Designing a minibinder for a tail tube protein

A phenylalanine sits on a short helix in the tail tube protein from Enterobacterales, with polar loops and a strand close by. This patch is our target, and a 93-residue minibinder faces it with a four-stranded sheet. Every structure and outcome here reflects a computer model's picture of the interface, and none comes from an experiment.

Target sequence: MASPYQYTGIAYIHLNGKELPTKDGATLTPGGFSRDPVIGARVYGWQQTPKEARLNCIIPQGPGVSLFTLKNAIDATISFECDTGEKFMLANAWCDGNTSLTSKGEISAEFIAVECKEI

Starting binder: SNIIPELYIEEFNGNTIYEVNFWYKDENGENYLLASLGLIRFKDSDKFLMEEETVEDVEEILSKEEMKEFKELMKKYKELFEKLKELFEKLRQ

Backbone model:
């Protein structure tokens, strides 16, 4: 696994120019590459597989923010600030459809990006 | 302390979202979201998508009798959205 770290912090999400409020506890897995053994009759070495970035966050449902907008979101611009001060950018992220809804009207959503860059 | 549907029509990226949220008000006046049901009309393809999401702990919020009422109400609005979709498809002919 080339993405061994999870980061916690605050996500700043724009969907088509609209910033979404997010709650504390957003979690970023920045992706990169994984290195997996190549195994057959013996261990032959390793291969490198690209890994996507993933962001898990909680967004309160409100005026102009629909669960279904998020479930069908493409082309999200996300910046993420870690509790420790590191900052990351995800461009052209999309929701993978893994959403859930709480009785408090909060949407738990997962976004995927091909690339996550520290800024 | 009844289950109350709350309807919205919203636009996003030119798509139209018909949405109903089902709320429950308990005896203390606290509001709990039970579910959201949506019908999305996509502008570019003029296709429709019906989606729903029910909160994970709805059975912890509602009594058995209230759960039955909730499911019947959900079914009513799903049928309404299907009829709305059929109407839009007919109007395009």

That phenylalanine is the target's Phe68. Each binder mutant is built from and compared with the baseline, meaning the best design so far.

The first mutant has tryptophan in place of Glu19, isoleucine in place of Gly38 and leucine in place of Val55. Glu19, on the second strand, hydrogen-bonds to target Gln61 and Ser66 and rests against Phe68. Gly38 grazes that ring, and loop residue Val55 covers target Leu101 through Ser103. The variant is predicted to bind far worse, and no reliable binding arrangement emerges. Losing the glutamate's hydrogen bonds is one plausible cause.

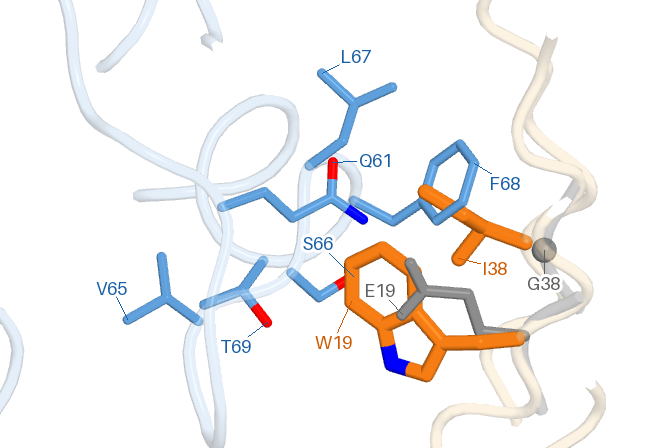
Tryptophan in place of Glu19 and isoleucine in place of Gly38, overlaid on the baseline pose, with old side chains gray, new ones orange and target residues including Gln61, Ser66 and Phe68 blue. Dashes in these pictures mark polar contacts in a single prediction; only those that persist from model to model count as bonds in the text.

Next comes lysine in place of Glu52, a fourth-strand residue that only brushes target Phe68. Predicted affinity drops sharply. The model cannot place the binder with confidence, and so faint a contact offers little explanation.

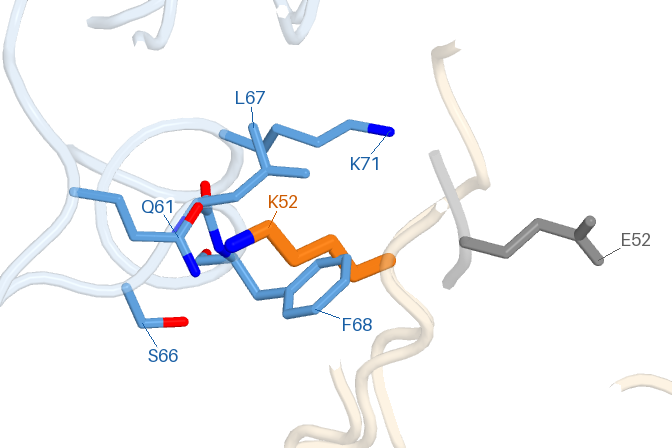
Lysine in place of Glu52, overlaid on the baseline pose near target Leu67, Phe68 and Lys71.

Serine in place of Glu52 puts a small, neutral side chain at the same spot. The model calls this a large impairment, again with uncertain docking. Positive charge or bulk therefore cannot account for both results.

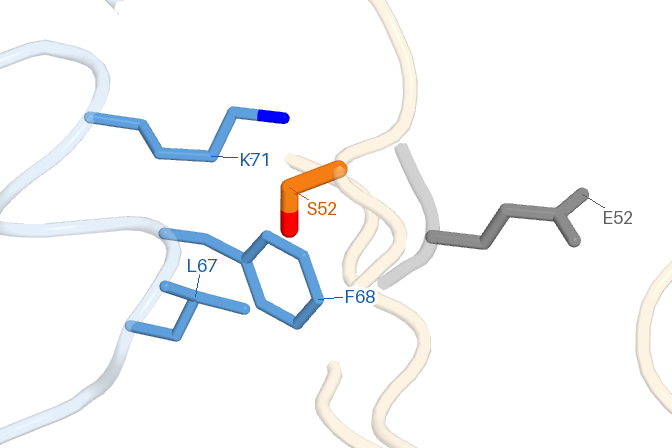
Serine in place of Glu52, overlaid on the baseline pose near target Leu67, Phe68 and Lys71.

Another mutant combines serine in place of Glu10, asparagine in place of Leu33, leucine in place of Gly38 and glutamine in place of Leu49. Glu10 touches target Gly64, while Leu33 lies against target Leu101, Ser103 and Gly105 and shares a backbone hydrogen bond with Ser103. Gly38 and Leu49 skim the target helix. Binding is expected to be worse. Without a dependable pose, the blame cannot be divided.

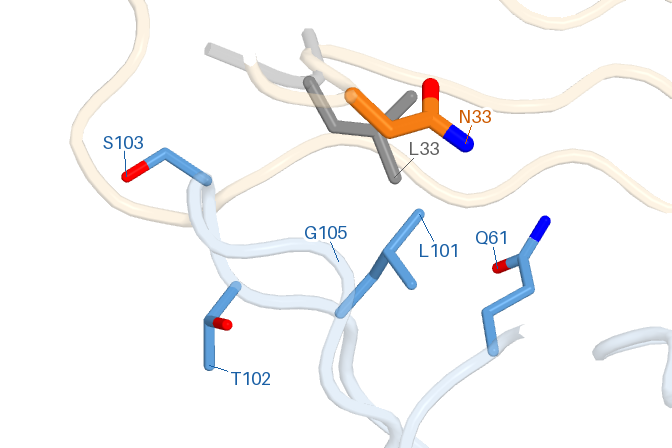
Asparagine in place of Leu33, overlaid on the baseline pose near target Gln61, Leu101 and Ser103.

Arginine in place of Tyr32 changes a third-strand residue that leans on target Ser103. Predicted affinity stays about level. Arginine keeps the contact and adds a hydrogen bond to the serine, perhaps worth little because water can supply the same bond. The tyrosine stays.

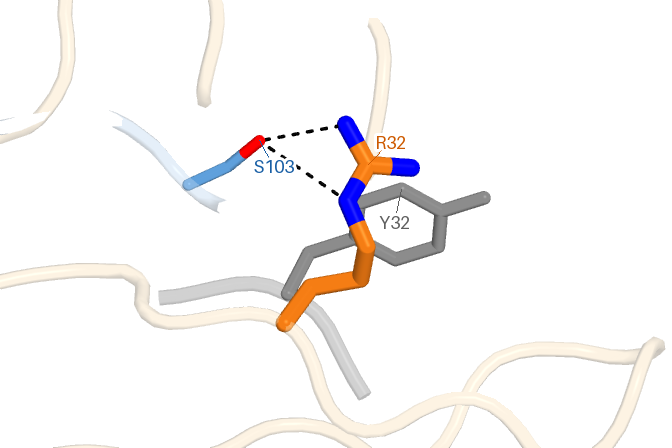
Arginine in place of Tyr32, beside target Ser103.

Phenylalanine in place of Glu51 alters the fourth strand, where the glutamate touches target Phe68, forms a salt bridge with Lys71 and hydrogen-bonds to Asn72. The computed result is a severe impairment, with no trustworthy pose. The likely reason is that a phenyl ring can replace neither polar interaction.

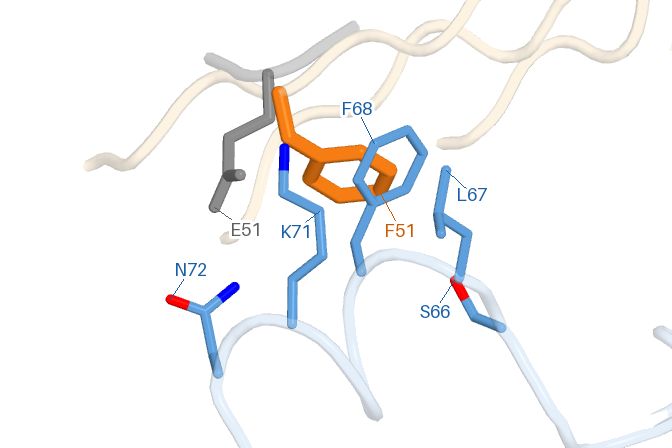
Phenylalanine in place of Glu51, overlaid on the baseline pose near target Phe68, Lys71 and Asn72.

Phenylalanine in place of Ile40 enlarges a third-strand residue that just reaches target Phe68 and Asn72. This variant is predicted to bind about equally well and is not kept. The new ring settles against Phe68, but binder Ile17 loses touch with target Thr69, so the effects may cancel.

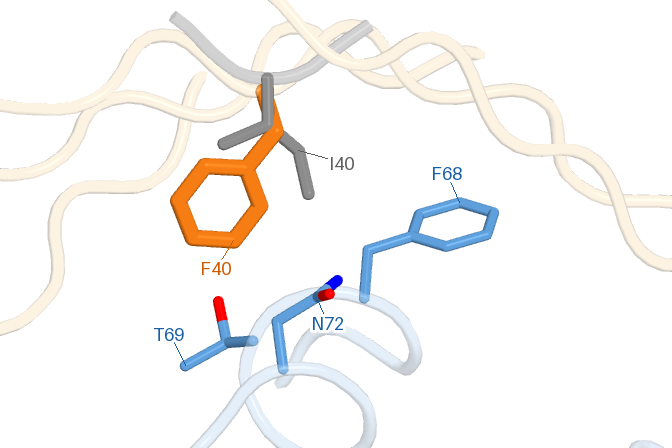
Phenylalanine in place of Ile40, with target Phe68, Thr69 and Asn72.

Threonine in place of Glu10 shortens the first-strand side chain beside target Gly64. The model sees an improvement, and this becomes the baseline. Thr10 touches both Gly64 and Ser66 of the target, although binder Ile17 again leaves target Thr69. Threonine suits strands and may fit this close approach better than a long, charged side chain.

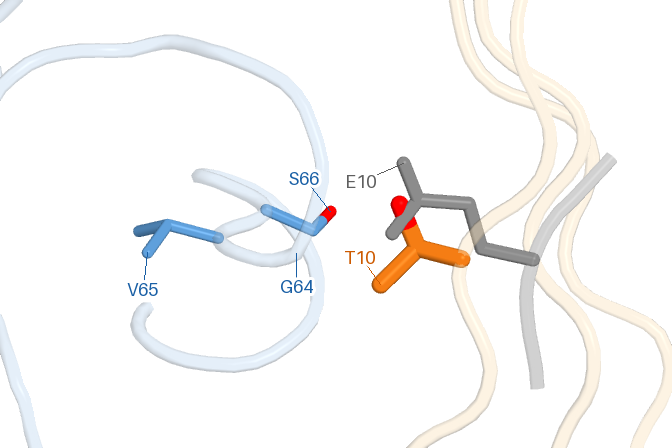
Threonine in place of Glu10, with target Gly64, Val65 and Ser66.

The next mutant carries glutamine in place of Tyr8, asparagine in place of Leu33, tyrosine in place of Phe42 and glutamate in place of Asp57. Tyr8 rests on target Pro63 and Leu33 on the stretch around target Ser103, while the other two make no consistent contact. Predicted affinity rises, and all four are carried forward.

Gln8 adds a hydrogen bond to the backbone of target Gly64. Asn33 preserves the leucine's contacts and also bonds to target Gln61. The longer Glu57 reaches target Ser103 with a hydrogen bond, and Tyr42 grazes target Asn72. These polar links plausibly outweigh losses elsewhere, including a salt bridge from binder Glu53 to target Lys71, though no single substitution can take the credit. Asn33 also appeared in a losing mutant, so a group's result need not apply to each member.

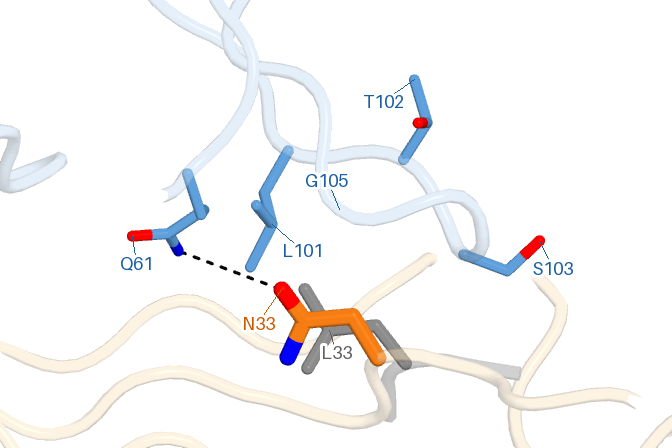
Asparagine in place of Leu33, with target Gln61, Leu101, Ser103 and Gly105.

Now consider threonine in place of both Asn21 and Asn33, asparagine in place of Trp23 and tyrosine in place of Gly38. Both original asparagines hydrogen-bond to target Gln61, Trp23 covers target Gly105, and Gly38 lies near target Phe68. Binding is predicted to be much worse, and the pose is unresolved. Threonine may be too short to reach Gln61. Crowding is also possible, since every mutant that enlarges Gly38 loses ground, though always alongside other substitutions.

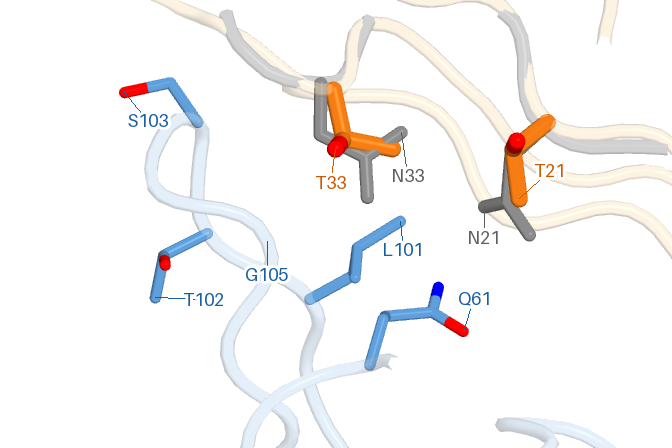
Threonine in place of Asn33 and Asn21, overlaid on the baseline pose near target Gln61, Ser103 and Gly105.

Valine in place of Phe12 trims a first-strand residue touching target Leu15, Thr69 and Ala73. This is a predicted improvement and joins the baseline. Val12 trades Leu15 for target Asn72, binder Thr10 gains a hydrogen bond to target Thr69, and binder Asn13 meets target Ile74, while binder Glu51 loses its bond to Asn72. The smaller side chain may let the sheet settle more comfortably along the helix.

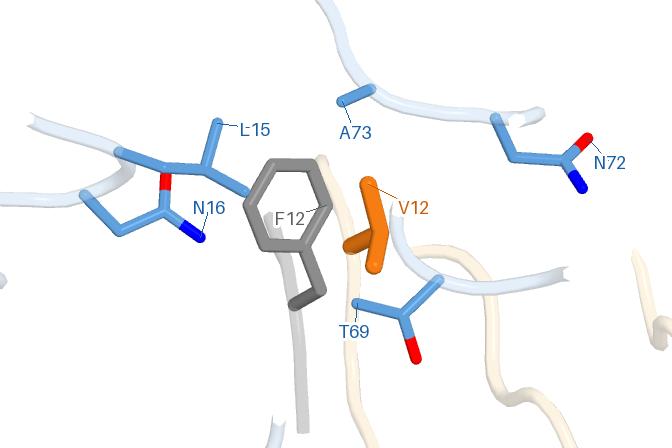
Valine in place of Phe12, with target Leu15, Thr69, Asn72 and Ala73.

Arginine in place of Glu19 reverses a charge. In this baseline, the glutamate hydrogen-bonds to target Ser66 and the backbone of Leu67 and Phe68. Computed affinity falls steeply, and no convincing complex forms. Glutamate probably caps the start of the target helix, where exposed backbone NH groups need an acceptor that arginine's side chain cannot provide. That would also fit the earlier tryptophan result.

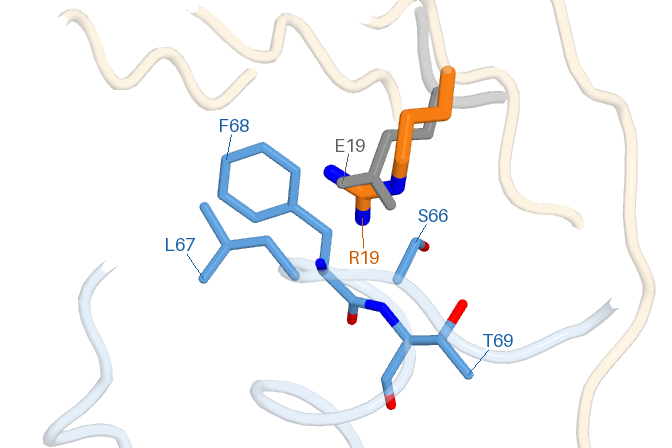
Arginine in place of Glu19, overlaid on the baseline pose near target Ser66, Leu67 and Phe68.

Methionine in place of Asn31, arginine in place of Tyr32 and tyrosine in place of Glu57 all change neighbors of target Ser103. Asn31 brushes it, Tyr32 leans on it and Glu57 hydrogen-bonds to it. The prediction is a major impairment. Arg32 bonds to the serine's backbone and touches target Lys104, but Met31 and Tyr57 find no lasting partner, and binder Asn33 loses its backbone bond to Ser103. Arginine alone was neutral earlier, so suspicion falls on its companions or the combination.

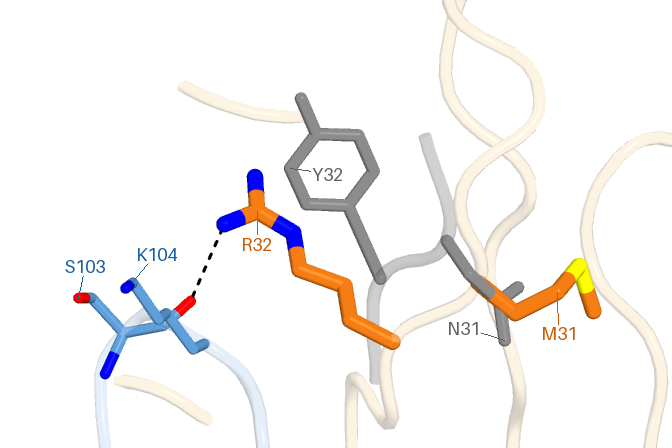
Arginine in place of Tyr32 and methionine in place of Asn31, with target Ser103 and Lys104.

Another mutant puts lysine in place of Tyr32, beside target Ser103, and alanine in place of both Ser36 and Glu52. Ser36, on the third strand, touches target Leu67, and Glu52 skims target Phe68. The variant is expected to bind better and becomes the baseline. Ala36 meets both Leu67 and Phe68, while Lys32 and Ala52 make only glancing contact. A methyl group plausibly suits that greasy patch better than a hydroxyl, though its effect is not isolated. The contacts do not explain why position 52 accepts alanine here when serine and lysine fared so poorly.

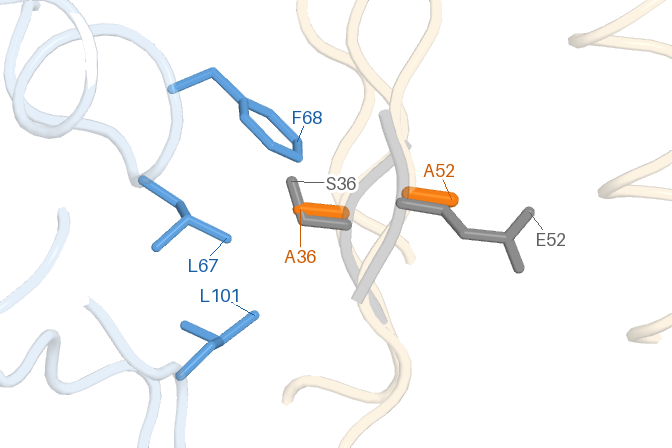
Alanine in place of Ser36 and Glu52, with target Leu67, Phe68 and Leu101.

Next are tryptophan in place of Glu11, threonine in place of Ala35, glutamate in place of Leu37 and lysine in place of Glu57. The first three original residues lightly touch target Asn16, Leu101 and Phe68, respectively, and Glu57 bonds to target Ser103. Predicted affinity is far lower, with the binder's placement uncertain. Losing that bond could contribute, as could a charge at position 37 unsettling the binder's fold.

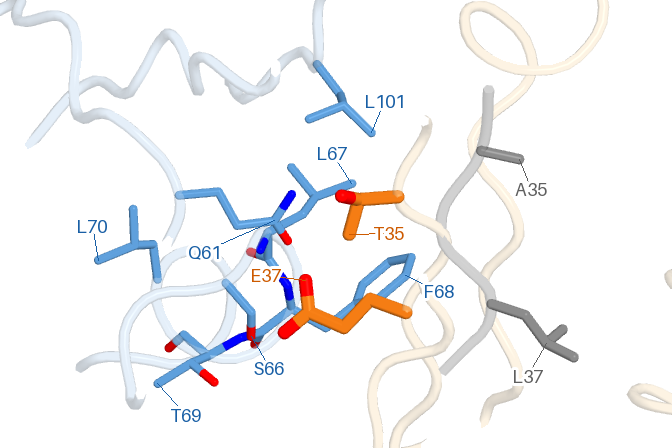
Glutamate in place of Leu37 and threonine in place of Ala35, overlaid on the baseline pose near target Leu67, Phe68 and Leu101.

Leucine in place of Ile17 comes with arginine in place of Ile40 and histidine in place of Glu53. Both isoleucines touch target Asn72, and Ile17 also meets Phe68. Glu53 lies against target Leu67 and bonds to the backbone of Leu101. The model reports a large impairment. Leu17 exchanges Asn72 for target Thr69, Arg40 stays on Asn72, and His53 touches Leu101 without the hydrogen bond. Binder Thr10 also loses its bond to Thr69, suggesting that the new packing cannot repay the lost polar links.

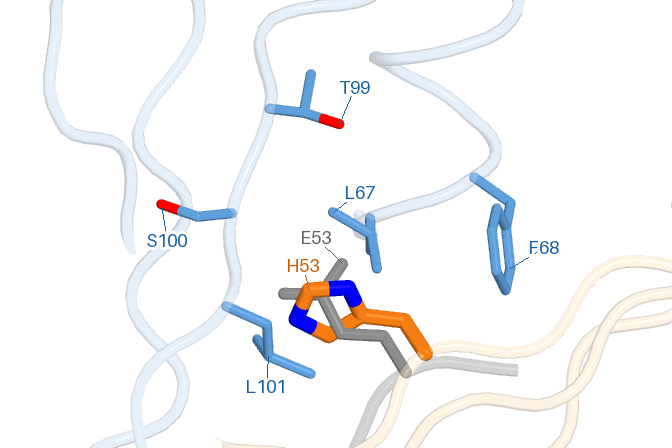
Histidine in place of Glu53, with target Leu67, Ser100 and Leu101.

Phenylalanine in place of Ala36 puts a large ring where a methyl group meets target Leu67 and Phe68. This variant is predicted to bind far worse. The ring keeps both partners, and binder Ile40 and Leu49 gain contact with Phe68, but binder Gln8 and Thr10 lose hydrogen bonds to target Gly64 and Thr69. The extra bulk probably levers the first strand out of position.

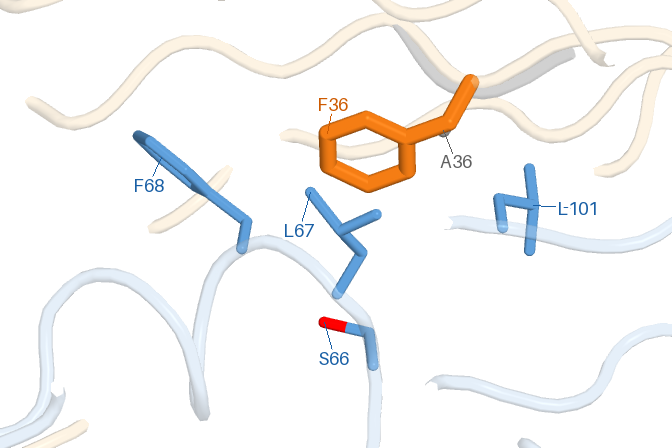
Phenylalanine in place of Ala36, with target Ser66, Leu67, Phe68 and Leu101.

The best design overall carries Gln8, Thr10, Val12, Lys32, Asn33, Ala36, Tyr42, Ala52 and Glu57. It is predicted to bind far better than the starting binder, and its interface is modeled with confidence.

Final binder: SNIIPELQITEVNGNTIYEVNFWYKDENGENKNLAALGLIRYKDSDKFLMEAETVEEVEEILSKEEMKEFKELMKKYKELFEKLKELFEKLRQ

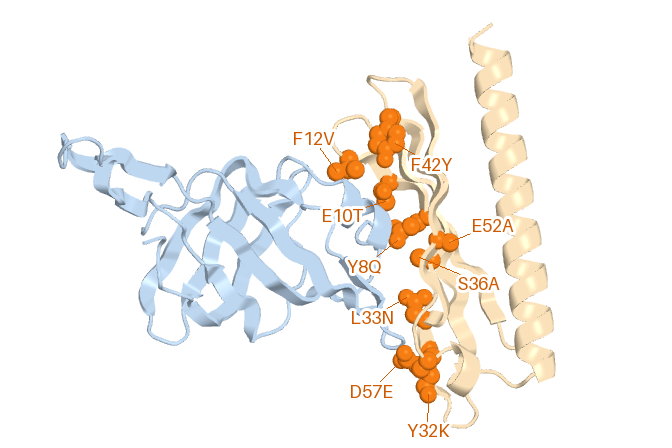
The whole final complex, with the target pale blue, the binder pale orange and side chains that differ from the start shown as orange spheres.

Against this target, the predictions favor modestly sized side chains along the helix, framed by well-placed polar groups. Binder Ala36 and Ile17 cover the hydrophobic patch at target Leu67 and Phe68, while compact, branched Thr10 and Val12 each improve the prediction as single substitutions. Glutamate is favored at binder position 19, to accept hydrogen bonds at the start of the helix, and at 51, to pair with target Lys71. With less direct support, the predictions also favor amides at binder positions 8, 21 and 33 for the target loop from Gln61 to Gly64, and glutamates at 53 and 57 for target Leu101 and Ser103.

They disfavor bulk at binder position 36 and possibly 38, along with changes that break the backbone bond to target Ser103. Even a lightly touching position such as the binder's 52 calls for care, and added contact with target Phe68 brings no predicted gain when hydrogen bonds around it give way.